# A nanobody against a viral peptidase M15A domain

The target was a peptidase M15A C-terminal domain-containing protein from a prokaryotic dsDNA virus.

Target sequence: MTVQYKHFLLSEFDSPDLPGSGAKYMNRDFLNMLDLAADICKLQFIIVEGYRTKKQNYRLSGASNNSHLVGRAVVLECKNANKRYKMIAALLESGFTRIGIGRDQKTIYCDNDNLKPDMIWLY

Starting nanobody: QVQLVESGGGLVQPGGSLRLSCAASRSLDYLYATGWYRQAPGKERESVASHPPFEPINYADSVKGRFTISRDNAKNTVYLQMNSLKPEDTAVYYCTTLRLKSTDQSWGQGTQVTVSS

All structures and binding outcomes were computed, not measured. Numbering runs sequentially along each chain, with no antibody scheme, and residues are the binder's unless assigned to the target.

In CDR1, Y30 lay against target K106 and T107. In CDR2, P52 and P53 met target S61 and L60, F54 rested on target V75, T107 and Y123, and E55 formed a salt bridge with target R52. CDR3 reached the helix bearing target Q56, R59 and L60, along with neighbouring loops. Each mutant was made from, and compared with, the incumbent, the best design so far.

## 1. N58D, L98S and T103N

These replacements in CDR2 and CDR3 greatly weakened predicted binding. L98 had packed against target R59 and L60, and T103 against target P16, D17 and R59, while N58 only grazed target S61. The mutant could not be placed reliably, so the loss of nonpolar surface was only a possible cause.

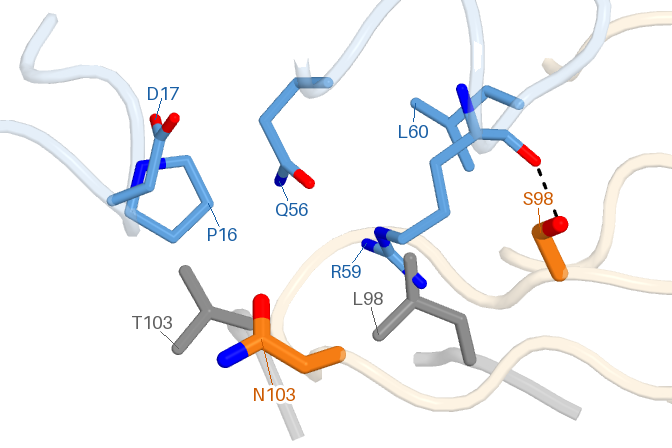
L98S and T103N near target P16, D17, R59 and L60, with old side chains gray, new ones orange and target residues blue. In every panel, a dashed line is a polar contact in that particular model; only those that persist from model to model count as bonds in the text.

## 2. Y30W and K101F

With Y30W and K101F, binding was expected to fall far below the incumbent's. Y30 had contacted target K106 and T107, whereas K101 had skimmed target P16 and V48. No dependable complex emerged to show how either new ring would sit.

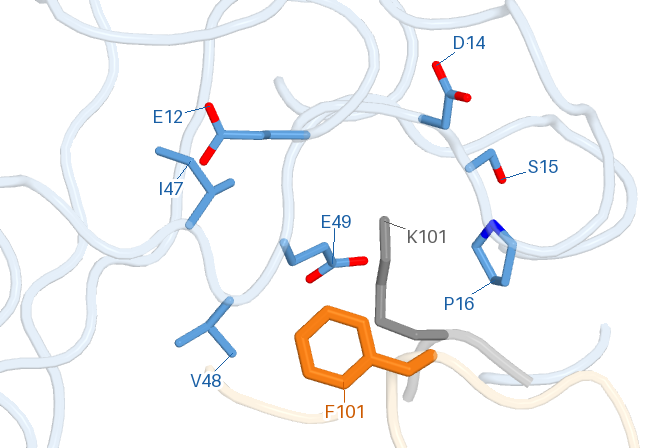
K101F near target D14, P16 and V48.

## 3. E55Y, N58Y and K101Y

Against the incumbent, this triple tyrosine mutant was predicted to be much weaker. N58 and K101 had been peripheral, but E55 had paired with target R52 and hydrogen-bonded to the backbone of target A63. Tyrosine cannot sustain that salt bridge, although the mutant's uncertain placement left the cause open.

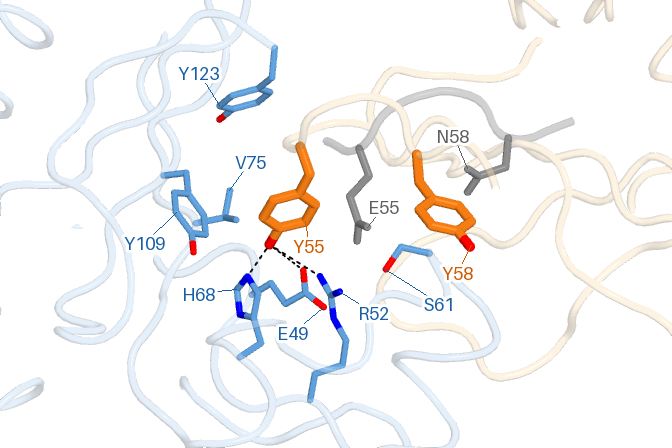
E55Y and N58Y near target E49, R52 and S61.

## 4. P53I and L98I

According to the prediction, P53I with L98I made the binder far worse at holding the target. Both original residues had touched target L60, and no trustworthy pose was found afterwards. Removing proline may have loosened CDR2, but neither replacement was tested alone.

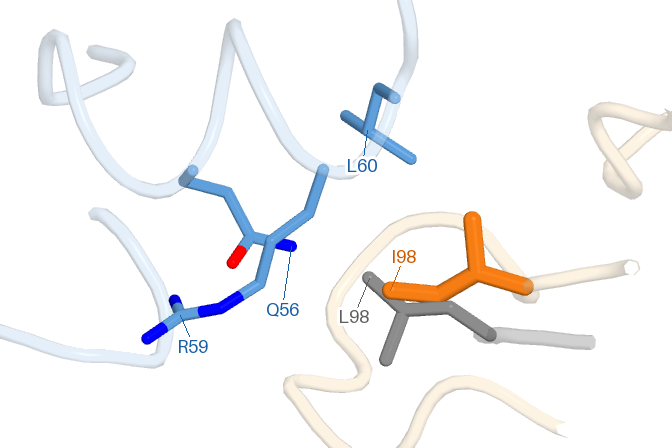
L98I near target Q56, R59 and L60.

## 5. L100V

L100V in CDR3 strengthened predicted binding, and the mutant became the incumbent. Leucine had packed against target V48, E49 and L60, and valine kept the latter two. The contacts did not explain the gain; perhaps the shorter, β-branched side chain fitted with less strain.

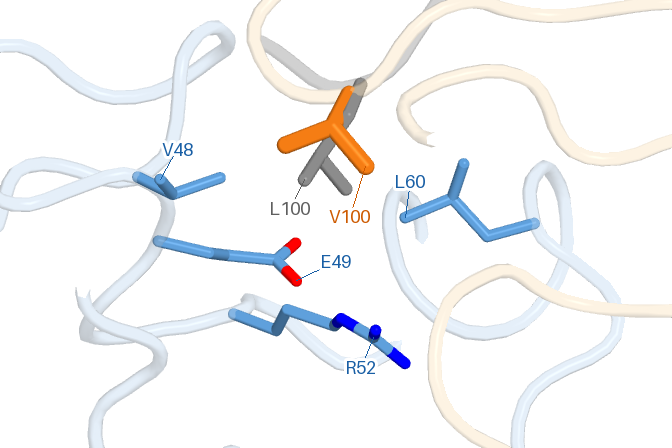
L100V near target V48, E49 and L60.

## 6. L98V and S102R

Once L98V and S102R were introduced, binding was expected to increase, and both were carried forward. V98 retained leucine's contacts with target R59 and L60. Position 102 still hydrogen-bonded to target Q56 through its backbone, which does not require a particular side chain. Neither replacement could be credited separately.

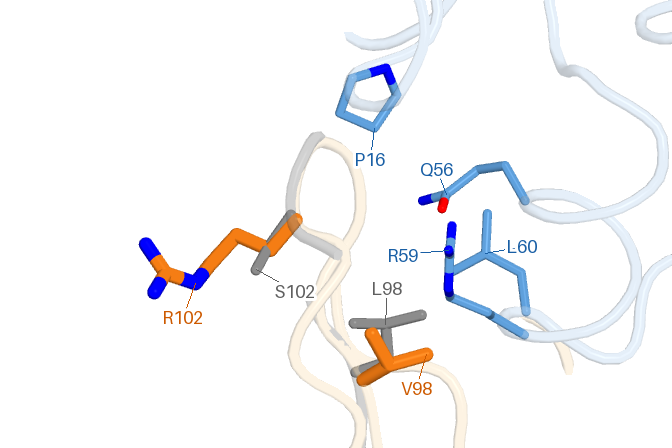
L98V and S102R near target Q56, R59 and L60.

## 7. V98Y and K101V

Beside the incumbent, V98Y with K101V was computed to be much weaker. V98 had sat against target R59 and L60, and K101 had by then acquired a hydrogen bond to the backbone of target D14. Tyrosine may have crowded the helix, but there was no credible pose to confirm it.

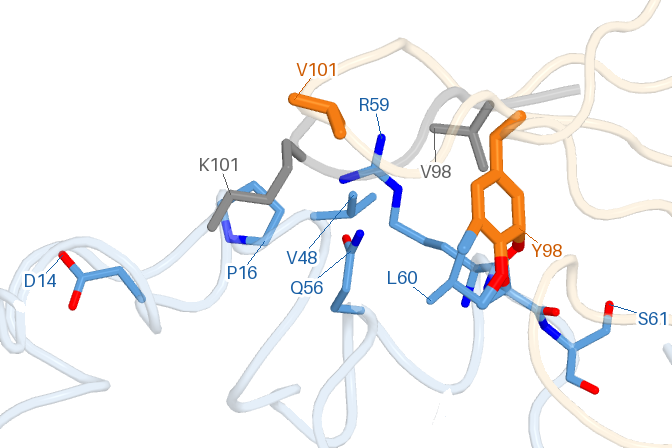
V98Y and K101V near target D14, R59 and L60.

## 8. E55D, R99P and R102E

The prediction had E55D, R99P and R102E making the binder worse at holding the target. The shorter D55 kept the salt bridge to target R52 but lost target G62 and A63. Position 99 stayed marginal, and E102 kept the backbone bond to target Q56. Y30 gained target V48 and E77, and V100 bonded to target Q56, without compensating. Shorter reach at 55 or the loss of two positive charges may have mattered.

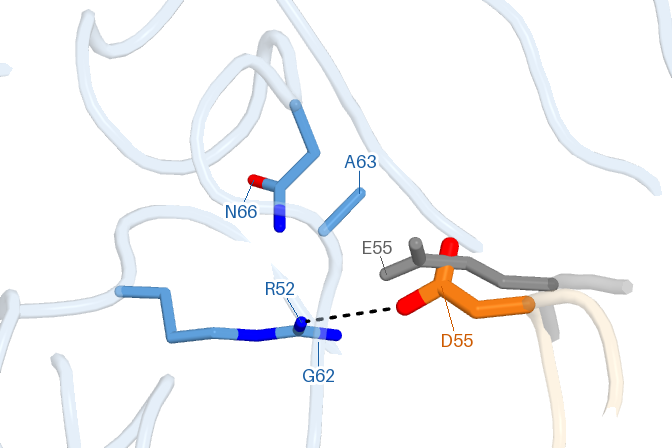
E55D near target R52, G62, A63 and N66.

## 9. Y30Q, P52N and R102M

These replacements, one in each CDR, sharply weakened predicted binding. Y30 had covered target D104, K106 and T107, but glutamine reached only the first. N52 exchanged proline's packing on target S61 for a hydrogen bond to the backbone of target L60, while M102 kept the bond to target Q56. Reduced packing was a plausible cause.

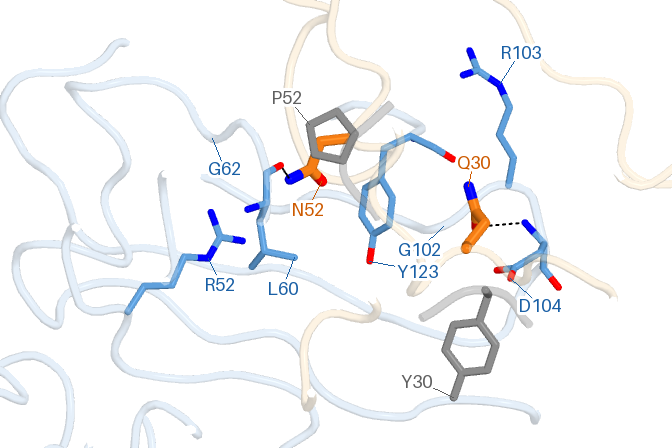
Y30Q and P52N near target L60, G62 and D104.

## 10. Y30W, K101R and T103I

With Y30W, K101R and T103I, binding was expected to stay about level, and the incumbent stood. W30 added target V48 to tyrosine's contacts, R101 bonded to the backbone of target E12 instead of D14, and I103 preserved threonine's packing. This tolerance of tryptophan suggested that Y30W alone did not account for mutant 2.

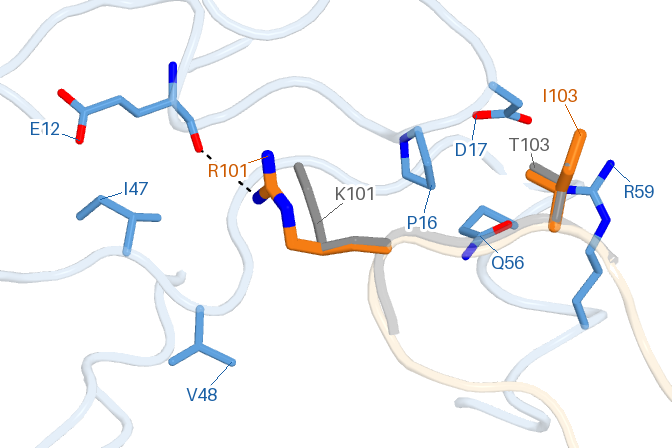
K101R and T103I near target E12, P16, D17 and R59.

## 11. A33S

A33S and the incumbent were predicted to be roughly equivalent, so the replacement was not adopted. In CDR1, serine kept alanine's packing on target L60 and added a hydrogen bond to its backbone. That bond may only have repaid the cost of taking a hydroxyl out of water.

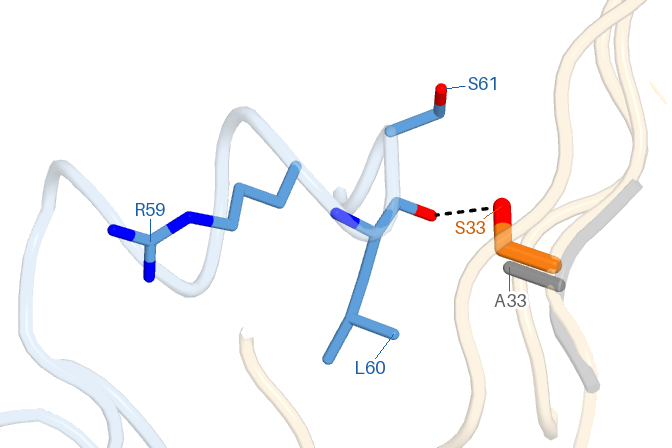
A33S near target R59, L60 and S61.

## 12. A33S, F54V and K101G

By the prediction, A33S, F54V and K101G made the binder better at holding the target, and all three entered the incumbent. S33 again bonded to target L60. V54 gave up target V75, kept Y123 and gained Y109 and W121, while L31 came to rest on target T107. G101 lost the bond to target D14 and only brushed target P16 and Q56. Since A33S alone had been neutral, the benefit probably involved valine's fit against the aromatic rings, glycine's backbone freedom, or both.

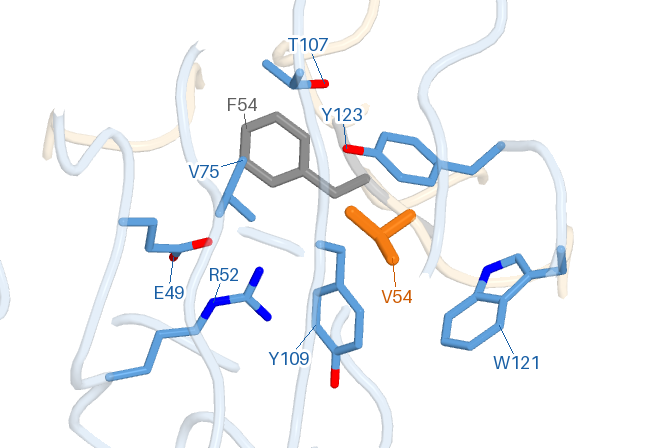
F54V near target V75, Y109, W121 and Y123.

## 13. P52R and G101L

This pair, in CDR2 and CDR3, greatly weakened predicted binding. The new arginine lay on target L60 instead of S61, and L101 made little contact. V54 lost target W121 and L31 lost target T107, while Y30 shifted partners and Y37 bonded to the backbone of target Y58. The larger side chains appeared to have disturbed the binder's seating.

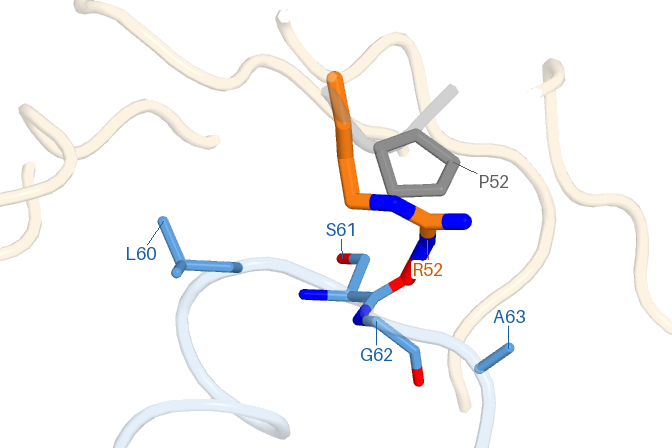
P52R near target L60, S61 and G62.

## 14. R99E

With R99E, binding was expected to decrease steeply. Arginine in CDR3 had merely grazed target Q56 and L60, and glutamate made no lasting contact. V54 lost target W121, although D29 gained a salt bridge to target K106 and T103 a backbone bond to target R59. The charge reversal presumably acted indirectly, through electrostatics or loop shape.

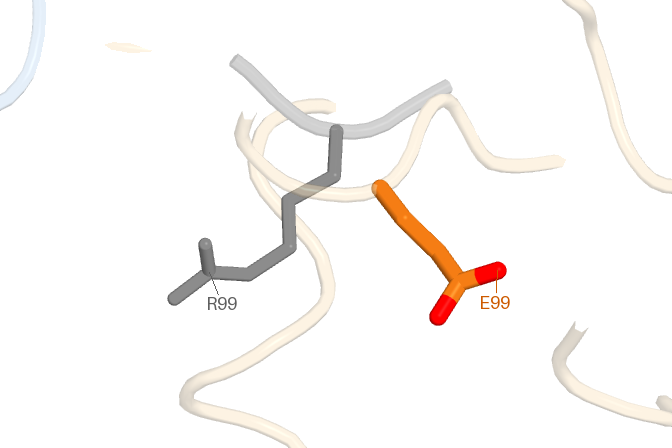
R99E, with no target residue close enough to be drawn.

## 15. G101F and R102N

Relative to the incumbent, G101F with R102N was modelled as much weaker. F101 packed on target V48, which V100 had regained earlier and now lost. N102 kept the backbone bond to target Q56, and V100 formed another. The ring may have displaced its neighbour, though removing arginine could also have contributed.

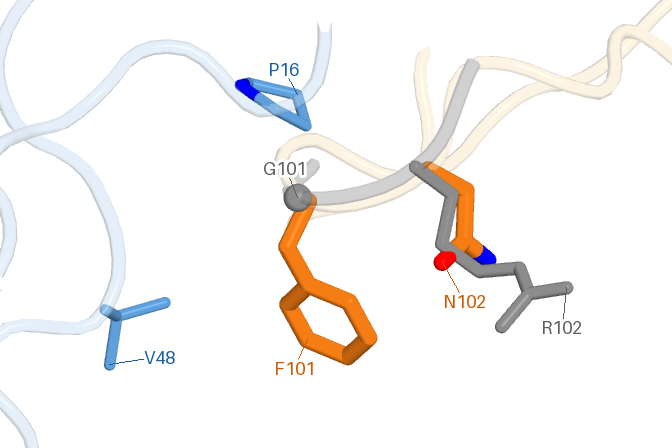
G101F and R102N near target P16 and V48.

## 16. R99Q

According to the prediction, R99Q left the binder worse at holding the target. Glutamine brushed target L60 but no longer Q56, a small change that hardly explained the result. The neutral residue cost less than glutamate had, suggesting that positive charge was useful here.

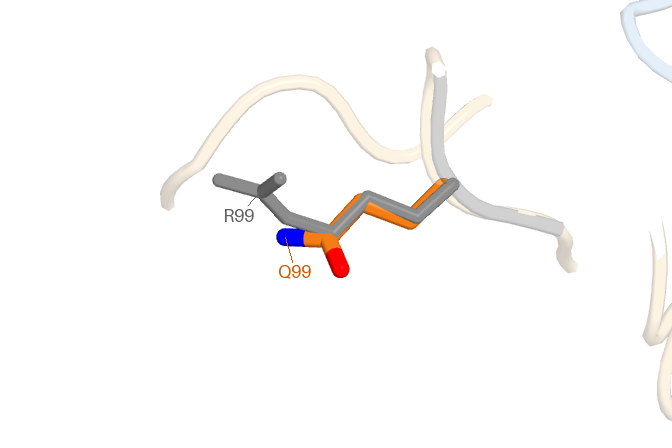
R99Q, with no target residue near enough to be shown.

## 17. T103A

T103A in CDR3 weakened predicted binding. Alanine lost threonine's packing against target P16, D17 and R59, making only a backbone hydrogen bond to the last. Together with the tolerance of isoleucine in mutant 10, this suggested that branched bulk mattered more than the hydroxyl.

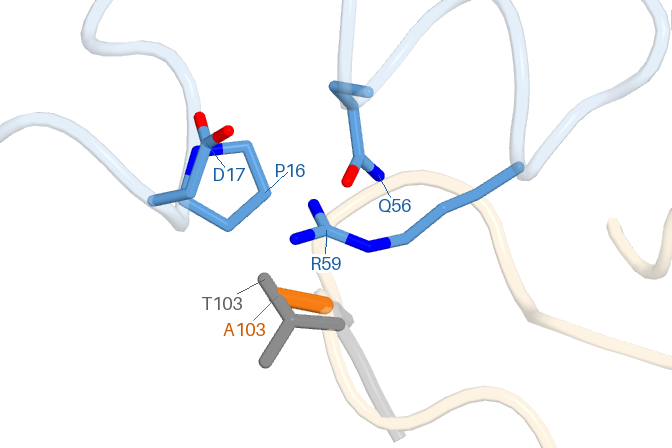
T103A near target P16, D17 and R59.

## 18. Y30H and G101S

Once Y30H and G101S were made, binding was expected to decline. Tyrosine had touched only target D104, whereas histidine hydrogen-bonded to target D104 and T107 and reached Y123. S101 remained marginal, and both L31 and V100 lost target V48. The polar gains may not have offset that lost hydrophobic packing.

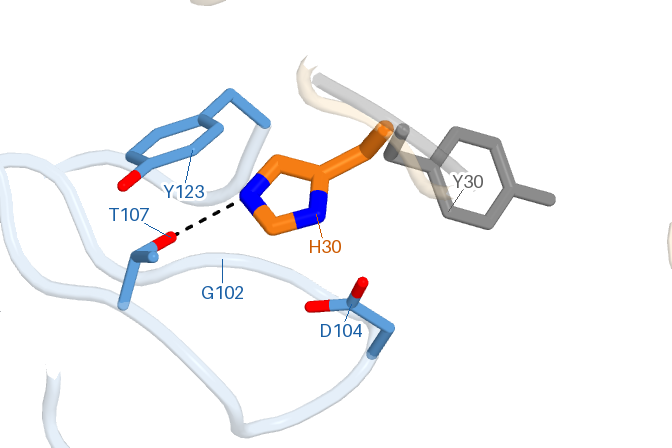
Y30H near target D104, T107 and Y123.

## What the target wants from a binder

The best design was mutant 12, carrying A33S, F54V, L98V, L100V, K101G and S102R. Its interface was modelled with confidence, and its predicted binding far exceeded that of the start.

Final sequence: QVQLVESGGGLVQPGGSLRLSCAASRSLDYLYSTGWYRQAPGKERESVASHPPVEPINYADSVKGRFTISRDNAKNTVYLQMNSLKPEDTAVYYCTTVRVGRTDQSWGQGTQVTVSS

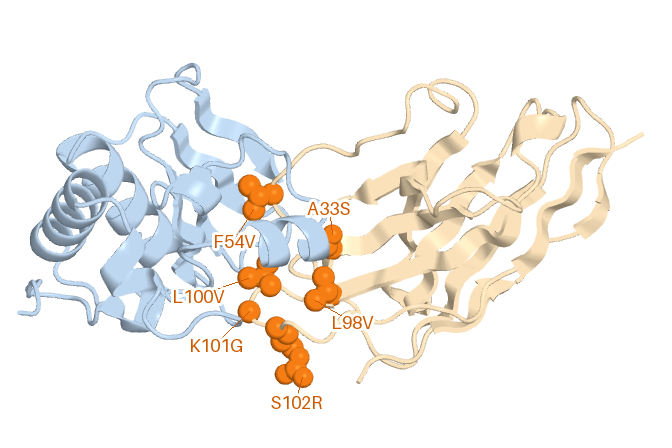
The whole final complex, with the target pale blue, the binder pale orange and side chains that differ from the start as orange spheres.

The predictions favored compact hydrophobic side chains at the heart of the interface: V98 on target R59 and L60, V100 on target V48, E49 and L60, and V54 on target Y109, W121 and Y123. Only V100 was tested alone. They also favored a branched residue at 103, against target P16, D17 and R59, and arginine at 99 despite its scant contact.

The preferred design kept E55, which paired with target R52 and hydrogen-bonded to target A63 and N66. It also had prolines at 52 and 53, Y30 and L31 covering target D104, V48 and T107, glycine at 101, and R102 bonding through its backbone to target Q56. The evidence for these was less direct. Alanine and serine served about equally at 33.

The predictions disfavored removing or reversing the charge at 99 and trimming 103 to alanine. In combined mutants, they also disfavored large hydrophobic residues at 101, serine or tyrosine at 98, and replacing E55 or either proline. Extra hydrogen bonds did not make up for lost packing in these models.